# A minibinder for an archaeal RelE/ParE family toxin

A tryptophan on a helix is the landmark of this site, with hydrophobic side chains and lysines around it and the edge of a β-sheet nearby. The target is a type II toxin-antitoxin system RelE/ParE family toxin from unclassified Candidatus Micrarchaeota, and the sequence used may be one domain of it. The binder is a 93-residue minibinder. Every structure and every binding outcome here is a computational prediction, not a measurement.

Target sequence: MYGIEFDSAWDRYFEKLAPDIQKRIWKKILRIKDGLPGRHLHYGIDYFVEEVGQYRVCYKSFEVKKVRRLYFVGDHKEYEKWMRGL

Starting binder: MTKTEHEFIIEDSNGIEYDVTVLVYRYPNDDDPNLEDIFVVIYVYVVGEDESVYSDYFEEKPNASFDEIMEGVGRSLQTFADQRGVEIEVISQ

In silico complex, binder last:
């Protein structure tokens, strides 16, 4: 089981989502907390990604501290834009 | 959906004070319109610092009272105290 942190920018992405999507994201985060095996983002990028329908949740996993930090959530278009700004 | 914020101060057995922020998110239940699903986020900061030293996130039972939510917060804060090898006490509300 991991500690969960939220990046300072998380609320900006999360709070514009419709409430039913927000609930689905919260449920996915519970699984991330439980240690869901993550898929690395592109080679050389230190983020994991989870899919919730057309939405993407991006996080880092800090194995020594046992913490997962959530950085981004958004649909495919917003995800591509976020990725380009990394 | 509603989001409420609750803040209080705790002190550990070494005399260090912490700001605790609790965020409570409530959503209509998908199956029963008389129920709300509840998600709780906790942040703990050393007083005067901008980065948290501990955080947690959990789901509560639907329609949990504030007292029940704060019992869950208390269990999370006990985990914080155990990780640091200290005791904690609420000193403001």
């Amino acid at each position: 089981m991991y500690g969960i942190e939220f990046d300072s920018a998380w609320d900006r992405y999360f709070e514009k989502l419709a409430p039913d999507i927000q609930k689905r994201i919260w449920k996915k985060i519970l699984r991330i907390k439980d240690g869901l095996p993550g898929r690395h983002l592109h080679y050389g990028i230190d983020y994991f990604v989870e899919e919730v329908g057309q939405y993407r949740v991006c996080y880092k996993s800090f194995e020594v501290k046992k913490v997962r930090r959530l950085y981004f959530v958004g649909d495919h278009k917003e995800y591509e834009k976020w990725m380009r700004g990394l | 959906m509603t989001k409420t914020e609750h803040e209080f101060i705790i002190e550990d057995s070494n005399g260090i004070e912490y700001d605790v922020t609790v965020l409570v998110y409530r959503y209509p239940n998908d199956d029963d319109p008389n129920l709300e699903d509840i998600f709780v986020v906790i942040y703990v900061y050393v007083v005067g610092e901008d980065e948290s030293v501990y955080s947690d996130y959990f789901e509560e039972k639907p329609n949990a009272s504030f007292d029940e939510i704060m019992e869950g917060v208390g269990r999370s804060l006990q985990t914080f105290a155990d990780q640091r090898g200290v005791e904690i006490e609420v000193i403001s509300q």

The tryptophan is target W26. In the starting model, binder Y25, Y27, F39, V41 and Y57 gather around it from strands 2, 3 and 4. Binder D30, D37, D56 and E59 pair with the target's lysines, while binder K3 meets target D11 and E15. All substitutions are in the binder, and each trial is compared with the working design, the best one so far.

## Trial 1: N29K

N29K leaves predicted binding essentially unchanged. This loop residue only grazes target K23 as either asparagine or lysine, so there seems to be little interaction to gain or lose. The starting binder remains the working design.

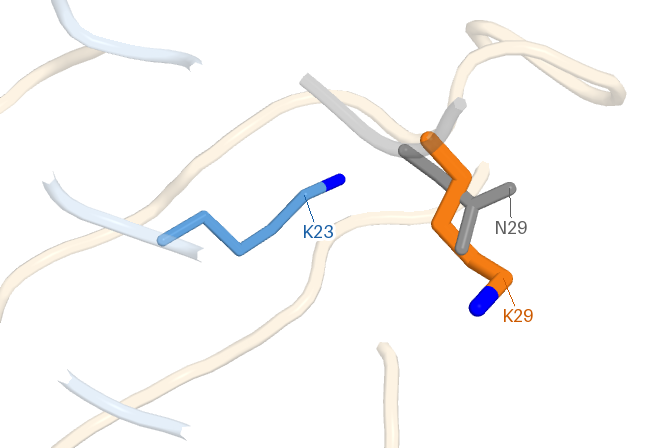
N29K beside target K23, with the old side chain in gray, the new one in orange and target residues in blue. The close-ups each come from a single predicted structure, whose polar contacts are dashed; the discussion ignores those that don't recur across predictions.

## Trial 2: Y27F/F39M

Y27F/F39M brings a large predicted loss and is discarded. Binder Y27, on strand 2, lies against target P19, Q22, K23 and W26 and hydrogen-bonds to Q22 and W26. Binder F39, on strand 3, covers target K23, W26 and K27. The variant cannot be placed with confidence, so its contacts are unknown. Removing the tyrosine hydroxyl, trading a ring for a flexible chain, or both could be responsible.

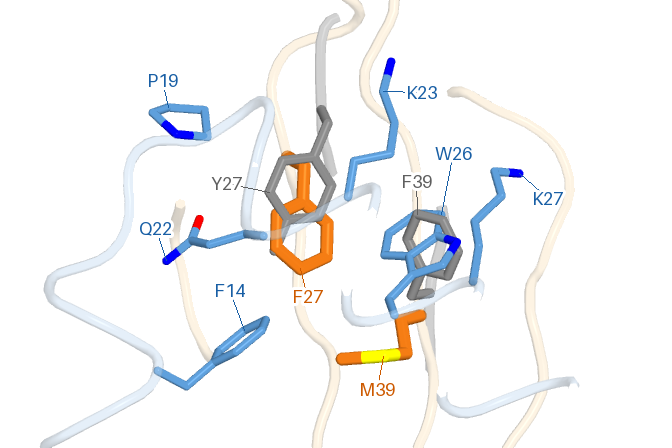
Y27F/F39M with target F14, P19, Q22, K23, W26 and K27.

## Trial 3: F39W/V41F

F39W/V41F is predicted to weaken binding severely. Both strand 3 residues originally touch target W26, and binder V41 also reaches target F6. Enlarging them together may overfill the space around the tryptophan, though there is no reliable model of the complex to confirm this. Neither is kept.

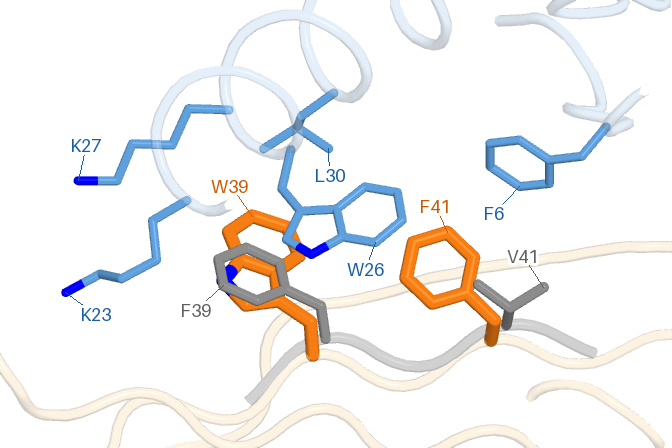
F39W/V41F with target F6, K23, W26, K27 and L30.

## Trial 4: D50K/S55G

With D50K/S55G, predicted binding is improved, and the pair enters the working design. Binder loop position 50 has no steady target contact before or after. On strand 4, binder S55 gives up a hydrogen bond to the backbone of target I4, and the glycine only brushes I4 and E5. Its neighbour, binder D56, gains a backbone-to-backbone hydrogen bond with I4. Removing the side chain may let the two strands pair more closely, although D50K could also contribute.

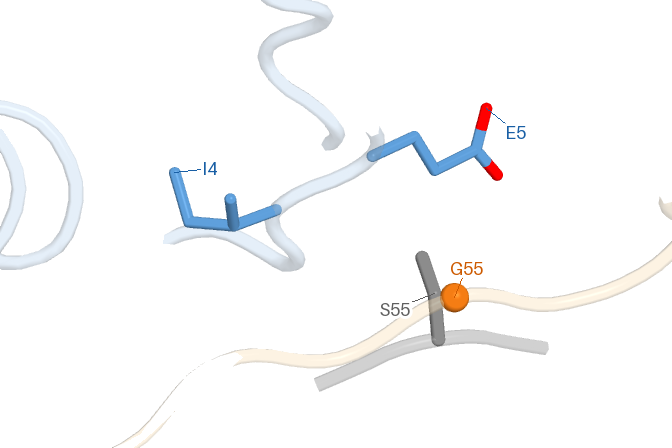
S55G next to target I4 and E5.

## Trial 5: Y27F/Y57W

A large predicted loss follows Y27F/Y57W, which is dropped. Binder Y57, on strand 4, fills a hydrophobic patch formed by target I4, F6, W26, I29 and L30, and hydrogen-bonds to the W26 backbone. Tryptophan may be too bulky there, while Y27F again removes the hydroxyl near target Q22. No dependable binding arrangement emerges to distinguish these explanations.

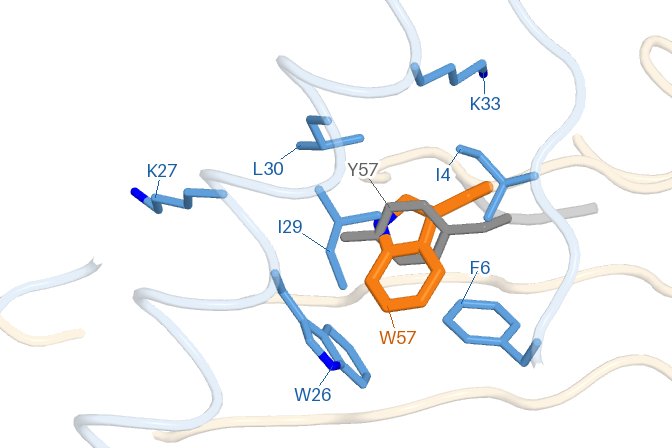
Y57W with target I4, F6, W26, K27, I29, L30 and K33.

## Trial 6: L23G/Y27S/Y57F/F58E

L23G/Y27S/Y57F/F58E is predicted to impair binding greatly and is not retained. Binder S27 touches only target K23, giving up the tyrosine's hydrogen bonds and most of its packing. Binder M1 shifts from target P19 to K23 and W26, and binder Y25 leaves target F14. Binder F57 keeps its hydrophobic contacts but loses the bond to the W26 backbone. Binder positions 23 and 58 had little contact to begin with. The missing ring at 27 is a plausible cause, and glycine at 23 might also destabilize strand 2.

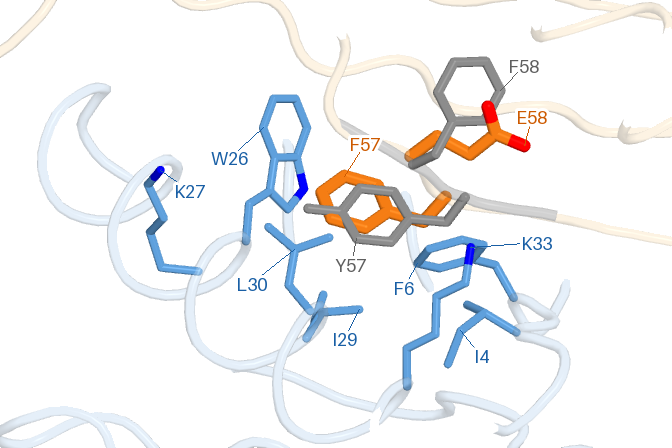
Y57F/F58E with target I4, F6, W26, K27, I29, L30 and K33.

## Trial 7: K3E/V41I

Predicted binding is sharply reduced by K3E/V41I. On strand 1, binder K3 loses its salt bridge with target E15, and the new glutamate finds no stable partner. An acid is likely a poor match for this acidic region. Binder I41 still meets target F6 and W26, but binder Y25 loses target F14, so the extra bulk may also disturb packing. The working design keeps K3 and V41.

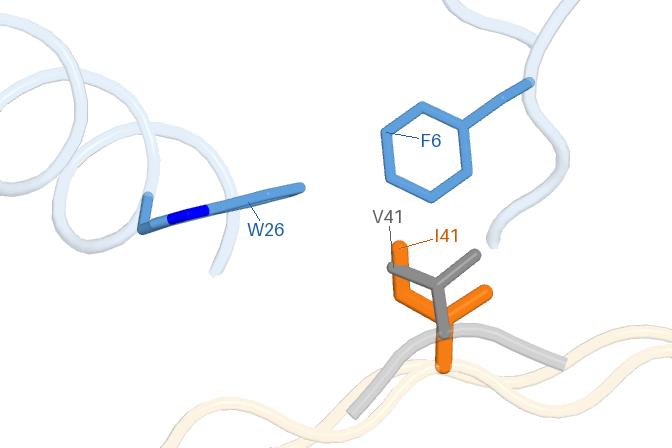
V41I against target F6 and W26.

## Trial 8: Y27W/G55T

Y27W/G55T gives a large predicted loss and is set aside. Tryptophan changes the shape and hydrogen-bonding groups offered to target Q22 and W26, and threonine adds a branched side chain where binder strand 4 approaches target I4. The modelled placement is too uncertain to show which matters.

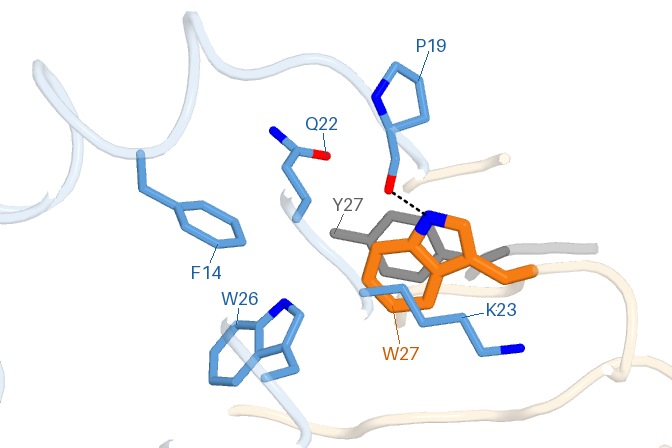
Y27W with target F14, P19, Q22, K23 and W26.

## Trial 9: P28R/V41G

P28R/V41G is predicted to weaken binding substantially, so neither is carried forward. Binder R28 preserves the proline's backbone hydrogen bond to target K23, but binder G41 has no side chain to offer target F6 and W26. Binder D56 also loses its backbone bond with target I4, and binder E59 leaves target L30. A cavity at position 41 could explain this loosening, though P28R is not tested separately.

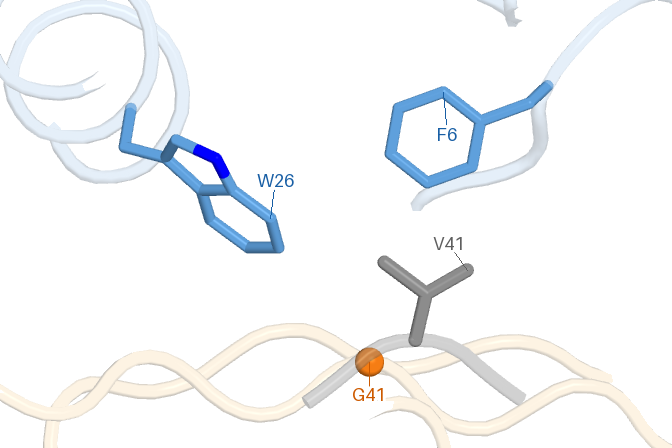
V41G near target F6 and W26.

## Trial 10: D30N/G55P/F58S/E59L

For D30N/G55P/F58S/E59L the result is a large predicted loss, and the set is discarded. Binder N30 replaces a salt bridge to target K23 with a hydrogen bond. Binder S58 loses a faint contact with target K33, and L59 still touches target L30. Binder P55 rests on target E5, but the bond from binder D56 to target I4 disappears, as does the packing of binder Y25 on target F14 and binder Y57 on target F6. Proline has no backbone NH and fits β-strands poorly, so it may disrupt the pairing.

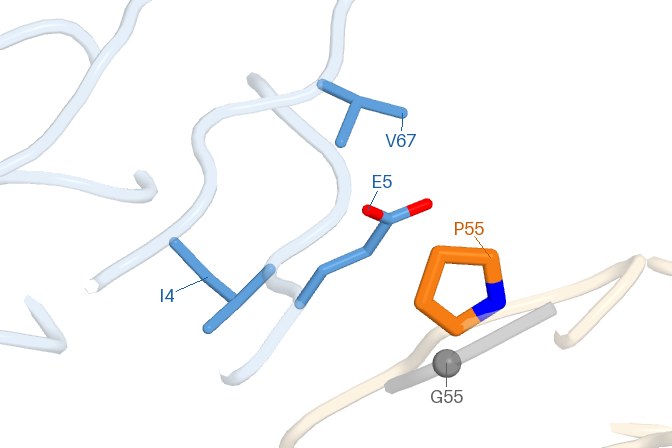
G55P with target I4, E5 and V67.

## Trial 11: S52Q

S52Q yields a predicted gain and joins the working design. In the loop before binder strand 4, serine only skims target R69, whereas the longer glutamine comes lightly against target E5, F6 and R69. The gain belongs to this substitution alone. Wider reach over the target's sheet may help, but such faint contacts do not fully explain it.

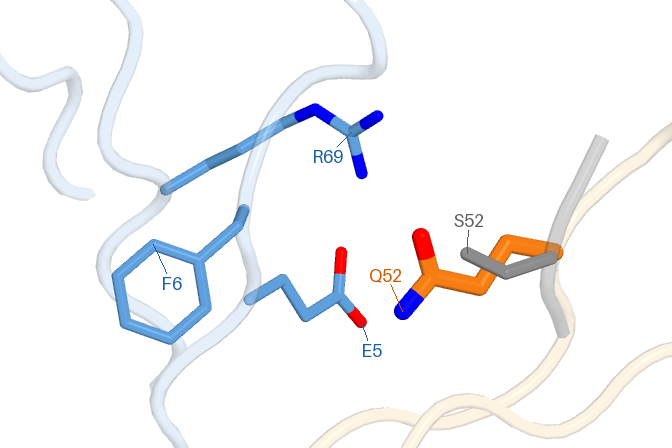
S52Q near target E5, F6 and R69.

## Trial 12: K3N/Y27W/D37Q/D56W

K3N/Y27W/D37Q/D56W is predicted to impair binding severely and is dropped. It removes the charges behind the salt bridges of binder K3 with target E15, binder D37 with target K23, and binder D56 with target K33, and it replaces the tyrosine beside target W26. The resulting complex is too uncertain for any one change to be blamed.

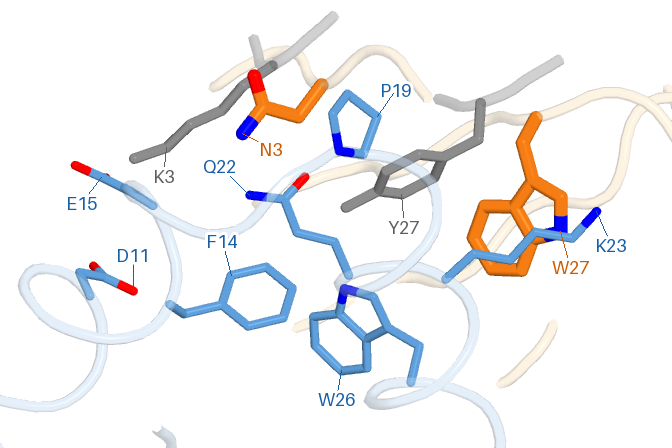
Y27W/K3N with target D11, F14, E15, P19, Q22, K23 and W26.

## Trial 13: G55I/F58L

With G55I/F58L, predicted binding is greatly reduced, and the working design stands. Binder I55 contacts target E5, but binder D56 loses its backbone bond to target I4, and binder Y25 and Y43 leave target F14 and F6, respectively. Binder position 58 gives up only a glancing contact with target K33. Isoleucine branches close to the backbone and may hold the strands apart, although F58L could affect the binder's own fold.

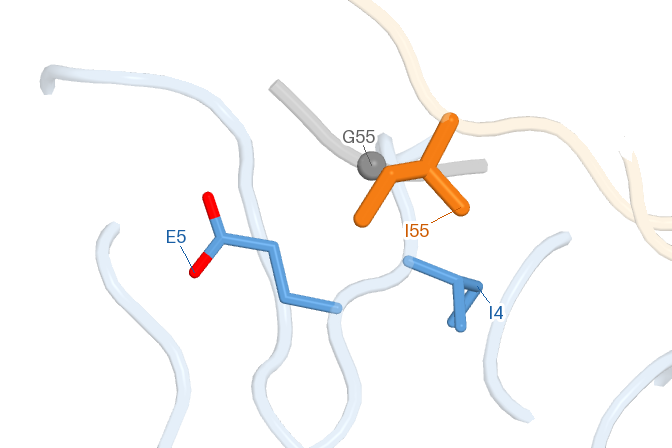
G55I next to target I4 and E5.

## Trial 14: M1R/G55Q/Y57L/G72A

M1R/G55Q/Y57L/G72A makes no appreciable difference to predicted binding and is not adopted. Binder R1 keeps target P19 and adds a salt bridge with target E15. Binder Q55 lies on target E5 and hydrogen-bonds to the F6 backbone. Binder L57 retains most of the hydrophobic patch but loses target I4 and the bond to W26. Position 72, in the binder's helix, stays clear of the target.

Elsewhere, binder Y25 gains a hydrogen bond to target E15, and target L30 exchanges binder E59 for F39. The bond from binder D56 to target I4 is lost. Gains and losses may cancel, and position 55 evidently can hold a flexible polar side chain in this combination.

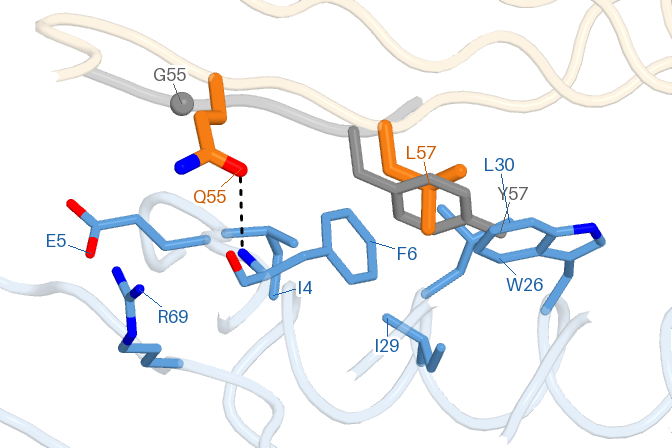
Y57L/G55Q with target I4, E5, F6, W26, I29, L30 and R69.

## Trial 15: E11R/Y43K/Y57L/K61P

E11R/Y43K/Y57L/K61P is predicted to strengthen binding, and all four are carried forward. Binder positions 11 and 61 have no steady target contact in either form, and K43 gives up the tyrosine's packing on target F6. Binder L57 also leaves F6 and loses the bond to target W26, yet still packs against target I4, W26, I29 and L30.

Binder G55 now forms a backbone hydrogen bond with target I4, and binder F39 reaches target L30, while binder Y25 and E59 lose target F14 and L30, respectively. The smaller leucine may let the sheet settle closer. However, Y57L also appears in the neutral trial 14, and no substitution here can be credited individually.

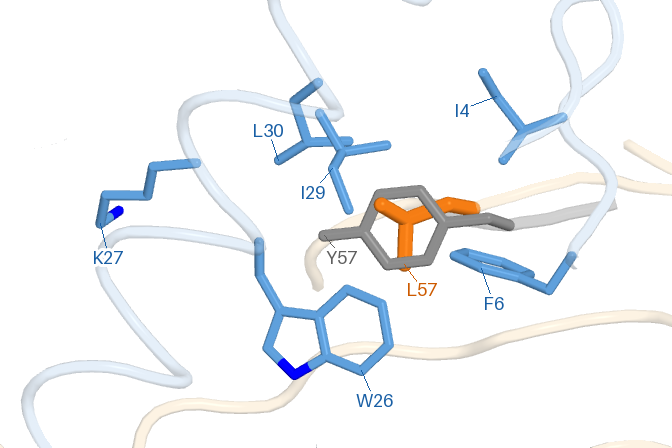
Y57L with target I4, F6, W26, K27, I29 and L30.

## Trial 16: Y27L/N29D/V41I/D56Q

Y27L/N29D/V41I/D56Q produces a predicted loss and is not kept. Binder L27 preserves packing on target P19, K23 and W26 but has none of the tyrosine's hydrogen bonds, and binder M1 moves against target Q22. Binder I41 touches target F6 but no longer W26, while D29 remains marginal. Binder Q56 keeps its bond to target I4 and adds one to the backbone of target Y2, but its salt bridge with target K33 becomes simple packing. The new contacts apparently do not compensate for those lost.

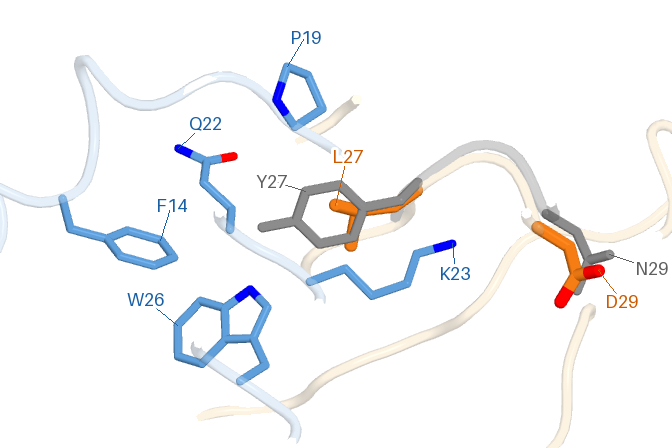
Y27L/N29D with target F14, P19, Q22, K23 and W26.

## Trial 17: M1L/Y27W

M1L/Y27W results in a large predicted loss and is discarded. Binder L1 rests on target P19 as methionine did. Binder W27 covers the same target residues as tyrosine, but bonds to the P19 backbone instead of Q22 and W26. Further away, binder L57 loses target I4, and binder E59 loses its salt bridge with target K27. Since the contact at position 1 is preserved, the larger ring is the likelier cause, perhaps by shifting the whole sheet.

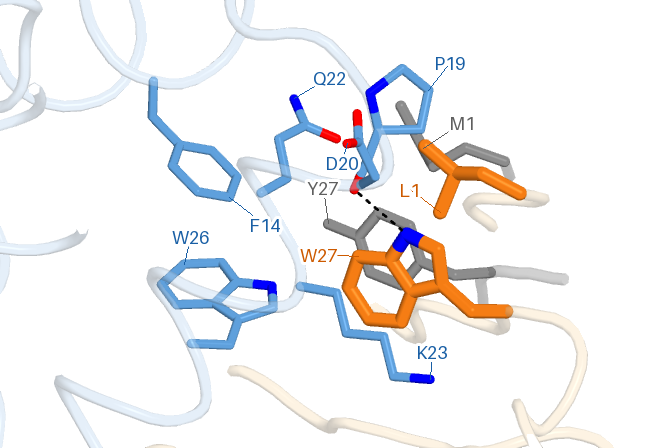
Y27W/M1L with target F14, P19, D20, Q22, K23 and W26.

## Trial 18: N29K/D37E

Predicted binding is about the same with N29K/D37E, and the working design stays as it is. Binder K29 has no steady target contact. On strand 3, the longer E37 keeps the salt bridge to target K23 and reaches target K27, but binder E59 loses its own bridge to K27. That lysine appears simply to change partners.

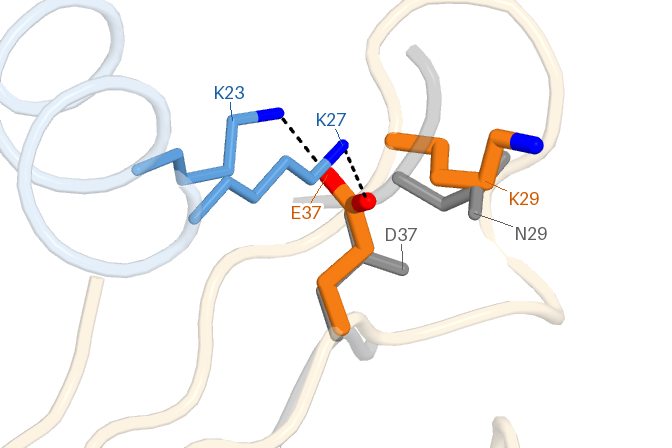
D37E/N29K with target K23 and K27.

## Trial 19: M1R/K3R/P28E/D37Q

M1R/K3R/P28E/D37Q leaves predicted binding effectively unchanged and is not adopted. Binder R1 trades packing on target P19 for a salt bridge with target E15, and R3 pairs with both target D11 and E15. Binder E28 keeps the backbone bond to target K23. Binder Q37 reduces a salt bridge with K23 to a hydrogen bond, and binder F39 loses its packing on that lysine. Better charge pairing at one edge may offset the weaker hold on K23.

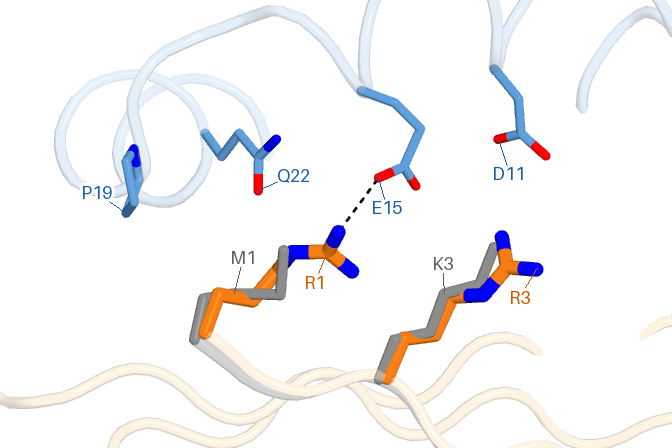
K3R/M1R with target D11, E15, P19 and Q22.

## The final design

The best design comes from trial 15 and carries E11R/Y43K/D50K/S52Q/S55G/Y57L/K61P. Its predicted binding is much stronger than that of the starting binder, and its interface is modelled with confidence. In this model, binder Q52 packs against target E5.

Final binder: MTKTEHEFIIRDSNGIEYDVTVLVYRYPNDDDPNLEDIFVVIKVYVVGEKEQVYGDLFEEPPNASFDEIMEGVGRSLQTFADQRGVEIEVISQ

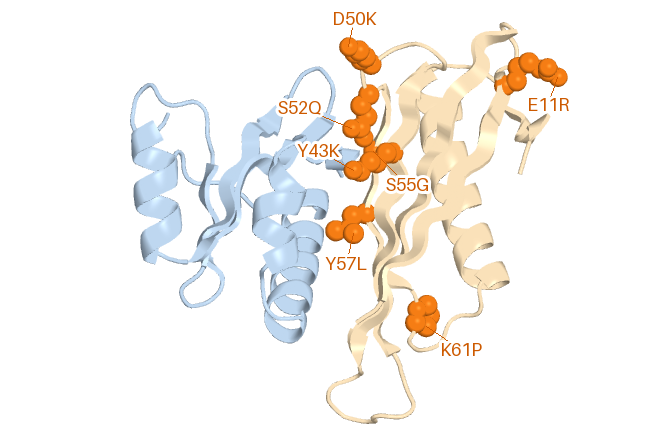
The whole final complex, with the target in pale blue, the binder in pale orange and side chains that differ from the start as orange spheres.

## What this target wants from a binder

The predictions favor a closely fitted hydrophobic surface around target W26, built from binder Y25, Y27, F39, V41 and L57. Tyrosine at 27 offers both ring packing and hydrogen bonds to target Q22 and W26. Every variant replacing it fares worse, though always alongside other substitutions, and the same holds for F39 and V41. At 57, leucine is enough to cover target I4, I29 and L30.

They also favor backbone pairing of binder positions 55 and 56 with target I4, with glycine at 55 and glutamine nearby at 52. Glutamine at 55 is tolerated in one combination, whereas proline, threonine and isoleucine appear only with large predicted losses.

At the rim, the models favor a basic residue at binder position 3 facing target E15, and acids at 30, 37, 56 and 59 facing target K23, K27 and K33. Position 37 has some latitude, and extra salt bridges bring no clear predicted gain in the combinations tried. The changes to avoid, on these predictions, are an acid at position 3, tryptophan at 27, a cavity or added bulk beside target W26, and rigid or β-branched residues at 55.